The target is a MaoC-like domain-containing protein.

Target sequence: MTTTVNGLDGLKALVGQSLGSSEWLEITQERVNTFADATDDHQWIHVDVERAGQGPFGGPIAHGYLTLSLVIPLFSSMLTVEGVTMGLNYGLEKVRFPSPVKVGSKIRLTATVLKVEEVAGNGVQSTFDFTVEVDGSSKPACVAQPVFRHYV

Starting minibinder sequence: MTKVEKVVKAAKASKAAGLKAKLKVYDNAKTGIVWLVLYAYDPDDPDLDENSFPHMVTEIGKIPADELIEQVEDAGFDLSDVSYKLLYYN

Predicted structure:
């Protein structure tokens, strides 16, 4: 489900609330290979299907930063902010990668709103608590506290 | 420096930096290939544990797992921080 809020006051009203979870997204080898090409990170554990298949994880694993990067489209499906002129992906307070993501796994984002603070220039800075879940696992693939800004 | 010695050196360096360092021996029942994997984590970080993102994933080769464990001990790593897992096909 998508939460829709209006303006900076709409964002402030979300503090402490859960946005629920996104839909599941399958992590494909094609996506991992594309990310490897984009980042020049072709370590065998990500791209060598045969070797990784015989290794400790039973297959290639996604780059941690790919998993982190995918929170943006997943989050976009969960929250729509209307009545603003600009939104910025401002940064991150924290990122951890508690467990690897095997290629072929499905991930989803669960998010809560930690805080929303006024900033100069008619904007707010929102901090979220993101957990990237893996289908069939009790351990998250990624936990993060992203920071966004929205201006009117 | 052997593959085992490199992993043990990294594990010792992790401990010297104040991290927990665990070595896991993975034994592939189908291929006979054993792997040595370093997990190094901050024990005070509530999001991490001994199974968190592997620091080094090293293919050792086709040797008995107990021989690999002996090599780890000979390289000076405490076996109380070593575990074993049999990789099994479903």
């Amino acid at each position: 489900m998508t939460t829709t809020v209006n303006g900076l006051d709409g964002l402030k009203a979300l503090v402490g609330q859960s946005l629920g979870s996104s839909e599941w997204l399958e992590i494909t080898q094609e996506r991992v290979n594309t990310f490897a090409d984009a980042t020049d990170d072709h370590q065998w554990i990500h791209v060598d299907v045969e070797r990784a298949g015989q290794g400790p994880f039973g297959g290639p694993i996604a780059h941690g930063y790919l998993t982190l990067s995918l929170v943006i489209p997943l989050f976009s499906s969960m929250l729509t902010v209307e009545g603003v002129t600009m939104g910025l992906n401002y940064g991150l307070e924290k990122v951890r990668f508690p467990s690897p993501v095997k290629v072929g796994s499905k991930i989803r984002l669960t998010a809560t709103v930690l805080k929303v603070e006024e900033v100069a220039g008619n904007g707010v800075q929102s901090t979220f608590d993101f957990t990237v879940e893996v289908d069939g696992s009790s351990k998250p693939a990624c936990v993060a506290q992203p920071v966004f800004r929205h201006y009117v | 420096m052997t593959k085992v010695e490199k992993v043990v050196k990294a594990a010792k360096a992790s401990k010297a930096a104040g991290l927990k360092a665990k070595l896991k021996v993975y034994d592939n029942a189908k291929t006979g290939i054993v792997w040595l994997v370093l997990y190094a984590y901050d024990p005070d970080d509530p999001d991490l544990d001994e199974n968190s993102f592997p620091h080094m994933v090293t293919e050792i080769g086709k040797i008995p797992a107990d021989e690999l464990i002996e090599q780890v001990e000979d390289a000076g790593f405490d076996l109380s921080d070593v575990s074993y897992k049999l990789l099994y096909y479903n």

All structures and effects on binding here are computed from modelled interfaces, not measured.

The starting design, our first running best, has no reliable placement on the target, so its contacts are unknown. What does N28D+V37T do to its first two strands?

Result: The calculation disfavors the pair. The binder still finds no dependable pose, so contacts cannot explain the decline.

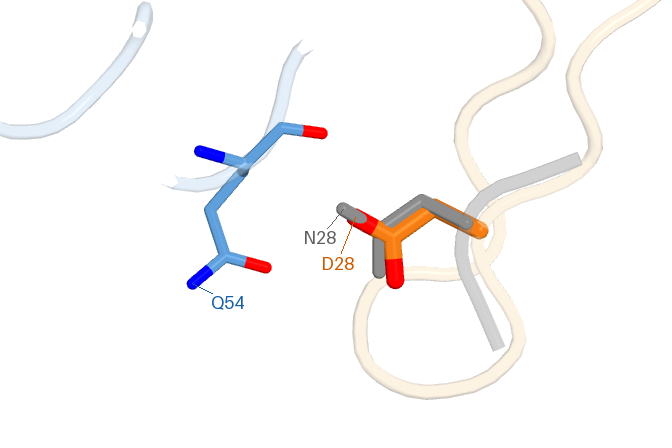
N28D near target Gln54, with the old binder laid onto the new pose; close-ups show old side chains in gray, new ones in orange and target residues in blue. Here and below, any dashes link polar atoms that lie close in one sampled model; the text goes by what most predictions agree on, which may be fewer bonds.

Binder Phe53 sits in a loop, with no known partner. Does adding a hydroxyl through F53Y matter?

Result: Predicted binding is about the same. Tyr53 makes no consistent contact with the target, and the mutation is set aside.

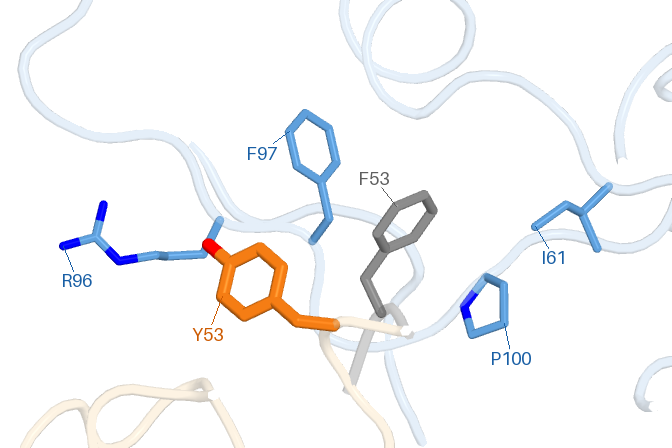
F53Y with target Ile61, Arg96, Phe97 and Pro100.

What if L48E puts a negative charge on another binder loop residue whose contacts are unknown?

Result: The calculation is indifferent. The pose remains uncertain, and Leu48 stays.

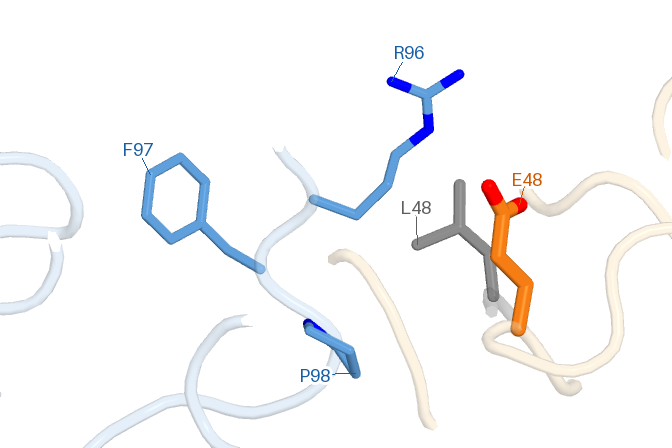
L48E with target Arg96, Phe97 and Pro98.

Binder Leu87, in the fourth strand, also has no established partner. How does L87P fare?

Result: It is expected neither to help nor to hurt. Proline often disrupts strands, but here it has no lasting target contact, and there may be little interface to lose.

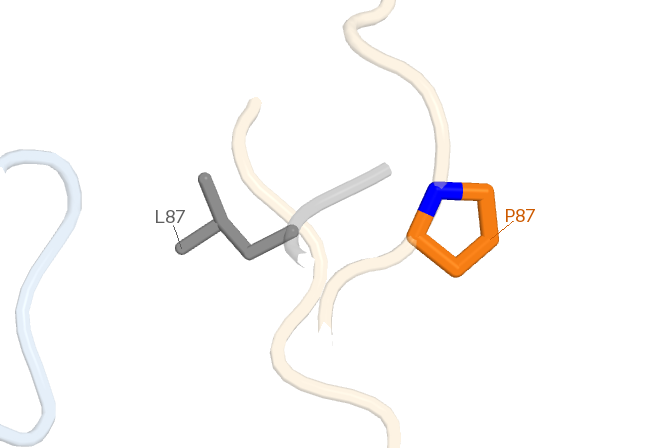
L87P, with the old binder laid onto the new pose and no target residue near enough to draw.

In the binder's second strand, Trp35 likewise lacks defined contacts. What comes of exchanging one aromatic for another with W35Y?

Result: This design is predicted to bind far more tightly and becomes the running best. Tyr35 rests against target Trp44, Gly55 and Pro56 and hydrogen-bonds to the backbone of Gln54. The smaller ring probably fits where tryptophan cannot, letting the binder settle.

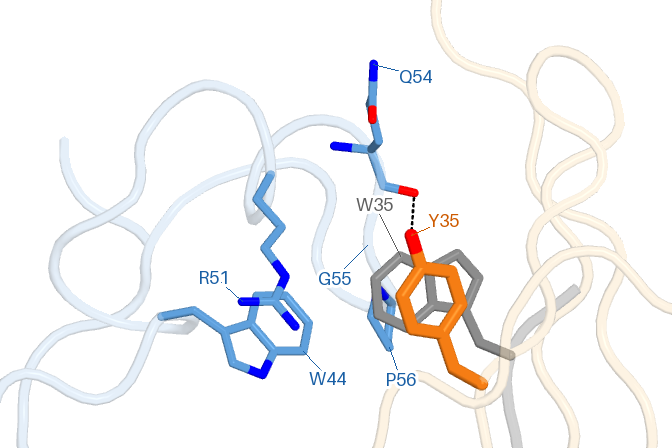
W35Y with target Trp44, Arg51, Gln54, Gly55 and Pro56.

Besides those Tyr35 contacts, the binder's loop residue Tyr89 now lies against target Gln54 and Gly58 and hydrogen-bonds to the backbones of Gly55 and Gly58. What happens with Y35S+Y89H?

Result: The pair is strongly disfavored by the calculation. The binder no longer docks reliably. Serine removes a ring and histidine shortens a polar reach, so either could be responsible.

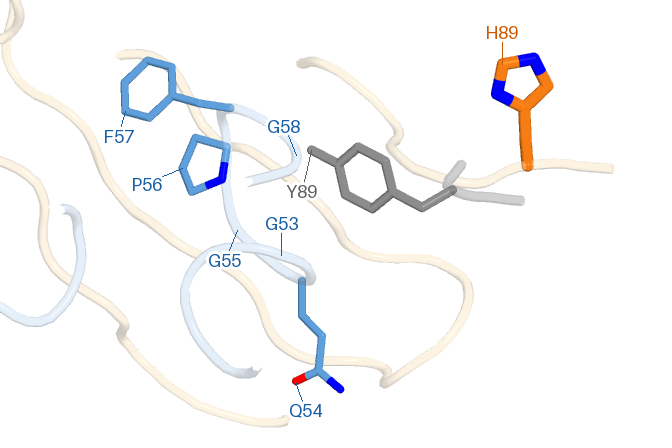
Y89H beside target residues Gly53 to Gly58, with the variant laid onto the earlier design's pose.

Binder Phe53 now nestles among target Ile61, Gly64, Phe97 and Pro100, sharing a backbone hydrogen bond with Phe97. What if Y35W+F53E changes both it and Tyr35, the ring beside target Trp44?

Result: Much weaker binding is predicted. The pose again becomes uncertain. Glutamate seems ill suited to a largely nonpolar pocket, but Trp35 already failed to dock in the starting design and could explain the loss alone.

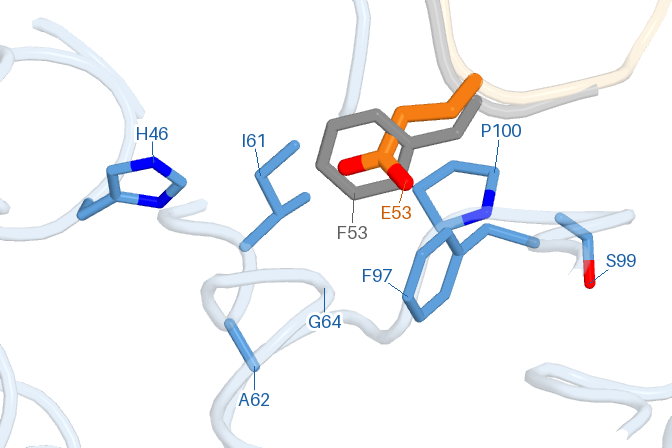
F53E with target residues including Ile61, Gly64, Phe97 and Pro100.

Binder loop residue Asn51 only grazes target Pro98, Ser99, Pro100 and Lys139. Does lengthening it with N51Q make a difference?

Result: The prediction hardly moves. Gln51 brushes the same residues, suggesting a peripheral position, and is not kept.

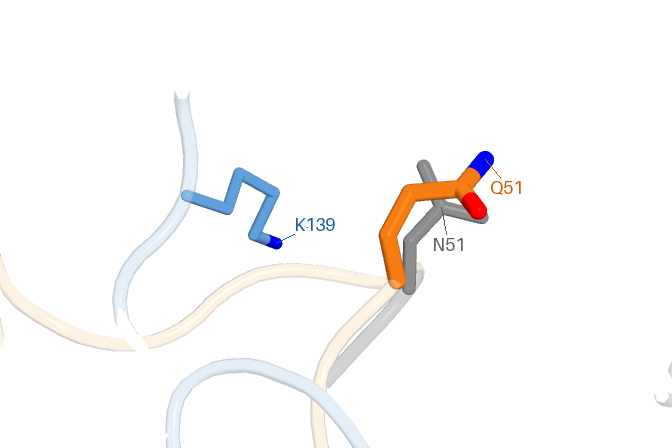
N51Q with target Lys139.

Tyr26, in the binder's first strand, leans on target Pro56. How does Y26R compare?

Result: The mutation is expected to hurt. Arg26 still reaches Pro56, but a flexible, charged chain probably covers proline less well than a flat aromatic ring does.

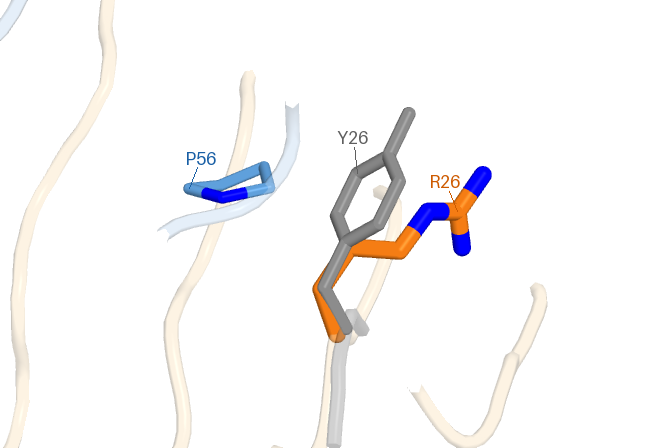
Y26R with target Pro56.

With binder Phe53 seated among target Ile61, Gly64, Phe97 and Pro100, what does F53Y do in this background?

Result: The calculation favors it, and it joins W35Y in the running best. Tyr53 retains the packing and the backbone bond to target Phe97, and adds a hydrogen bond to the backbone of Ala62. The same mutation was neutral earlier, presumably because the hydroxyl is useful only once the binder is docked.

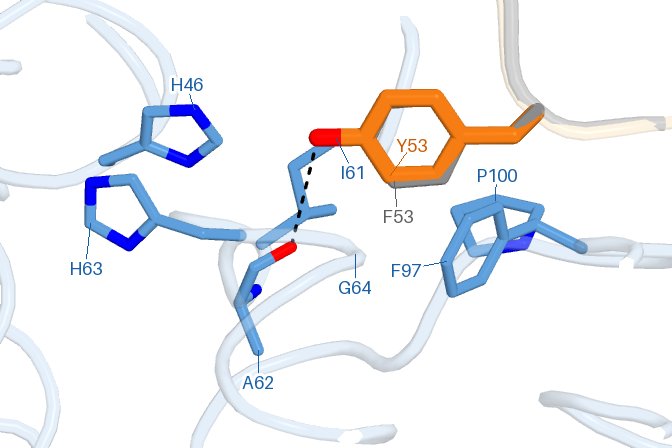
F53Y with target residues including Ile61, Ala62, Phe97 and Pro100.

Tyr39, in the binder's second strand, makes only glancing contact with target Phe57. What follows from Y39L?

Result: Predicted binding is essentially unchanged, so Tyr39 stays. Leu39 has no regular target contact. Binder Leu87 and Tyr89 gain packing on target Gly55 and Gly53 respectively, while Tyr53 loses its bond to Ala62; these shifts may offset each other.

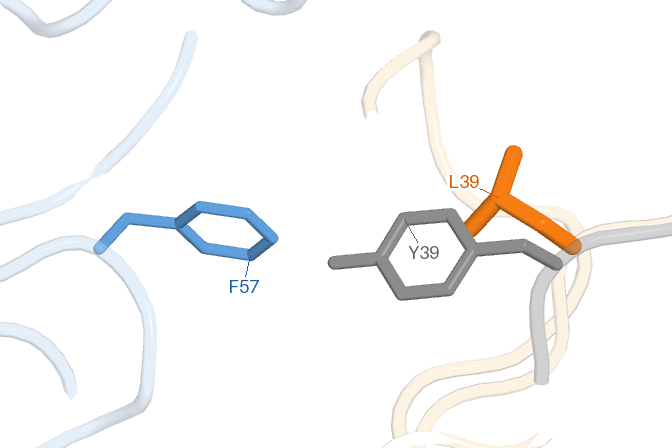
Y39L with target Phe57.

Binder loop residue Asp45 forms a salt bridge with target Arg96. What is the effect of removing its charge through D45Q?

Result: The calculation shows no real preference, and Asp45 remains. Gln45 merely skims target Lys94 and Arg96. Binder Asp47 loses its contacts with both, and Tyr35 its bond to Gln54. New packing may compensate, with binder Asp47 and Leu48 meeting target Pro98 and Tyr89 meeting Gly53.

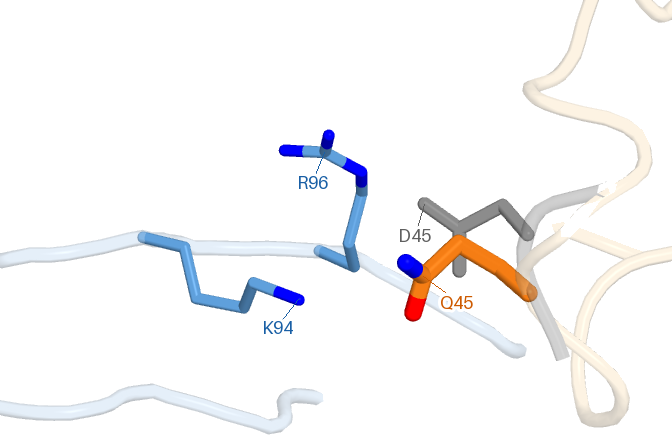
D45Q with target Lys94 and Arg96.

Binder Leu48 lies along target Arg96. Does moving its branch point with L48I matter?

Result: The two designs are predicted to bind about equally, so Leu48 is retained. Ile48 also contacts Arg96, suggesting that either shape serves. Binder Tyr53 switches its hydrogen bond from target Ala62 to His46.

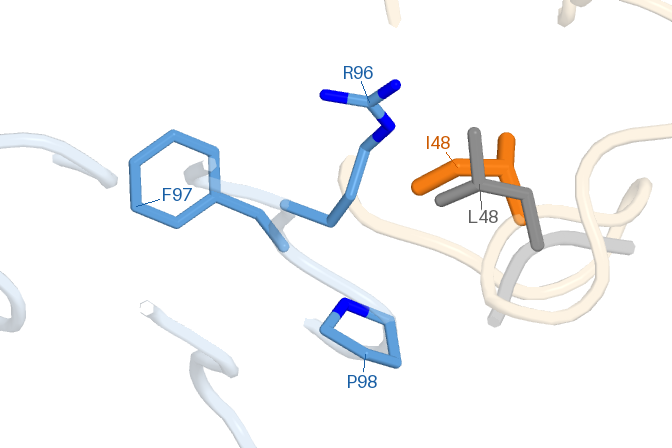
L48I with target Arg96, Phe97 and Pro98.

Binder Tyr35 contacts target Trp44, Gly55 and Pro56 and bonds to Gln54, while Leu87 lightly touches Gln54, Gly55 and Pro56. How does Y35F+L87R turn out?

Result: Together they are expected to hurt greatly. Phe35 keeps the packing but lacks the hydrogen bond. Arg87 bonds to the backbone of target Pro56, and binder Tyr89 loses its bond to Gly58. The missing hydroxyl, the bulky new charge or both may be at fault.

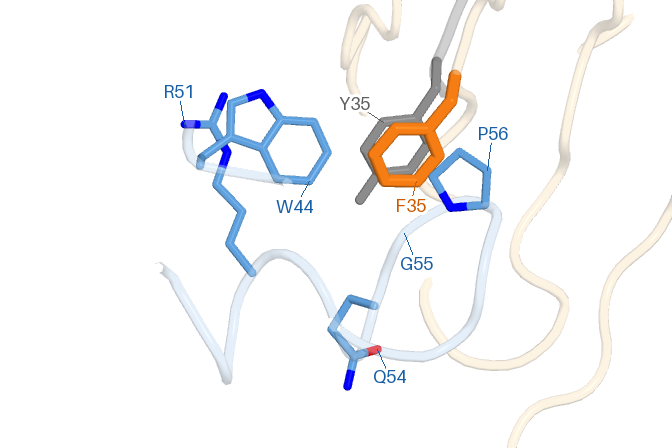
Y35F with target Trp44, Arg51, Gln54, Gly55 and Pro56.

In the binder's loop, Asp47 makes a salt bridge with target Lys94 and touches Arg96 and Val143, while Ser52 contacts Pro98 and hydrogen-bonds to its backbone. What does D47V+S52V do?

Result: Tighter binding is predicted, and both mutations enter the running best. Val47 sits against target Pro98 and Val143, its backbone bonding to Lys139, and Val52 also rests on Pro98. Binder Asp45 takes over the bridge to Lys94, Leu48 reaches Pro98, and Tyr89 reaches Gly53. Better nonpolar cover around Pro98 plausibly explains the gain, though neither valine is tested alone.

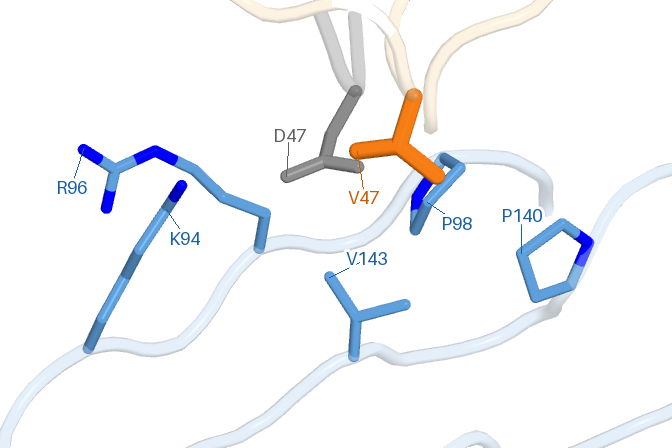
D47V with target Lys94, Arg96, Pro98, Pro140 and Val143.

Binder Tyr35 now contacts target Trp44, Gly55 and Pro56 without the bond to Gln54. What happens under Y35L?

Result: This design is predicted to bind far more weakly and is dropped. Leu35 touches Trp44 and Pro56 but misses Gly55. Binder Val37 loses target Pro56, Val47 loses Val143, and Tyr53 loses its bond to Ala62. Tyrosine's particular size and shape seem to position the wider interface.

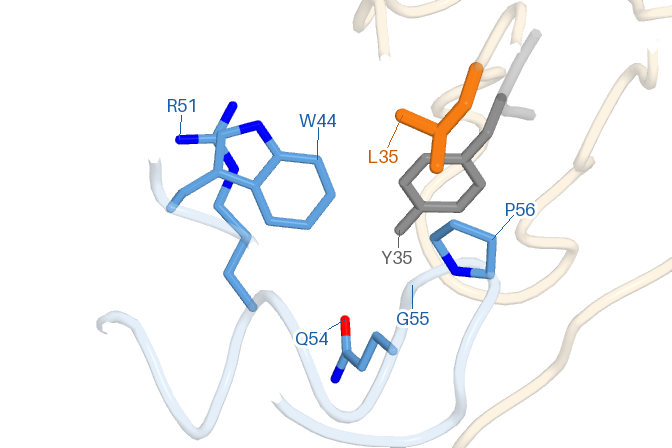
Y35L with target Trp44, Arg51, Gln54, Gly55 and Pro56.

The best design overall carries W35Y+D47V+S52V+F53Y. It has a confidently modelled interface and is predicted to bind far more tightly than the start.

Final sequence: MTKVEKVVKAAKASKAAGLKAKLKVYDNAKTGIVYLVLYAYDPDDPVLDENVYPHMVTEIGKIPADELIEQVEDAGFDLSDVSYKLLYYN

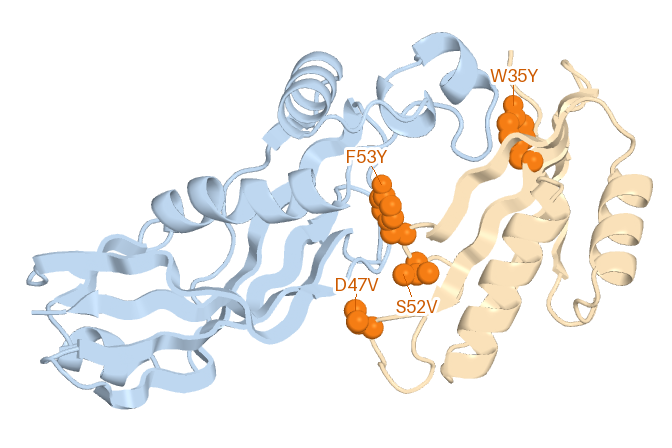
The final complex, with the target in pale blue, the binder in pale orange and side chains that differ from the start as orange spheres.

The predictions favor a binder that covers two patches of this target. At Trp44 and the Gly55 to Gly58 loop, they favor tyrosine at binder position 35: tryptophan and leucine do much worse, as do serine and phenylalanine in paired mutations. Around it, binder Tyr26, Val37, Val57 and Leu87 pack on target Pro56, while Asn28 and Tyr89 hydrogen-bond to the target backbone.

At the second patch, the calculation prefers tyrosine at binder position 53, among target Ile61, Gly64, Phe97 and Pro100, and the valine pair at 47 and 52 against Pro98. Binder Asp45, Asp49 and Glu59 add salt bridges to target Lys94 and Arg96, Lys139, and Arg51 respectively, although the charge at 45 proved dispensable when tested. Binder positions 39, 48 and 51 tolerate the changes tried.

The predictions argue against replacing Tyr35 or putting arginine at binder position 26. Less certainly, since the evidence comes from paired mutations, they discourage Glu53, Arg87, His89 and the combination of Asp28 with Thr37.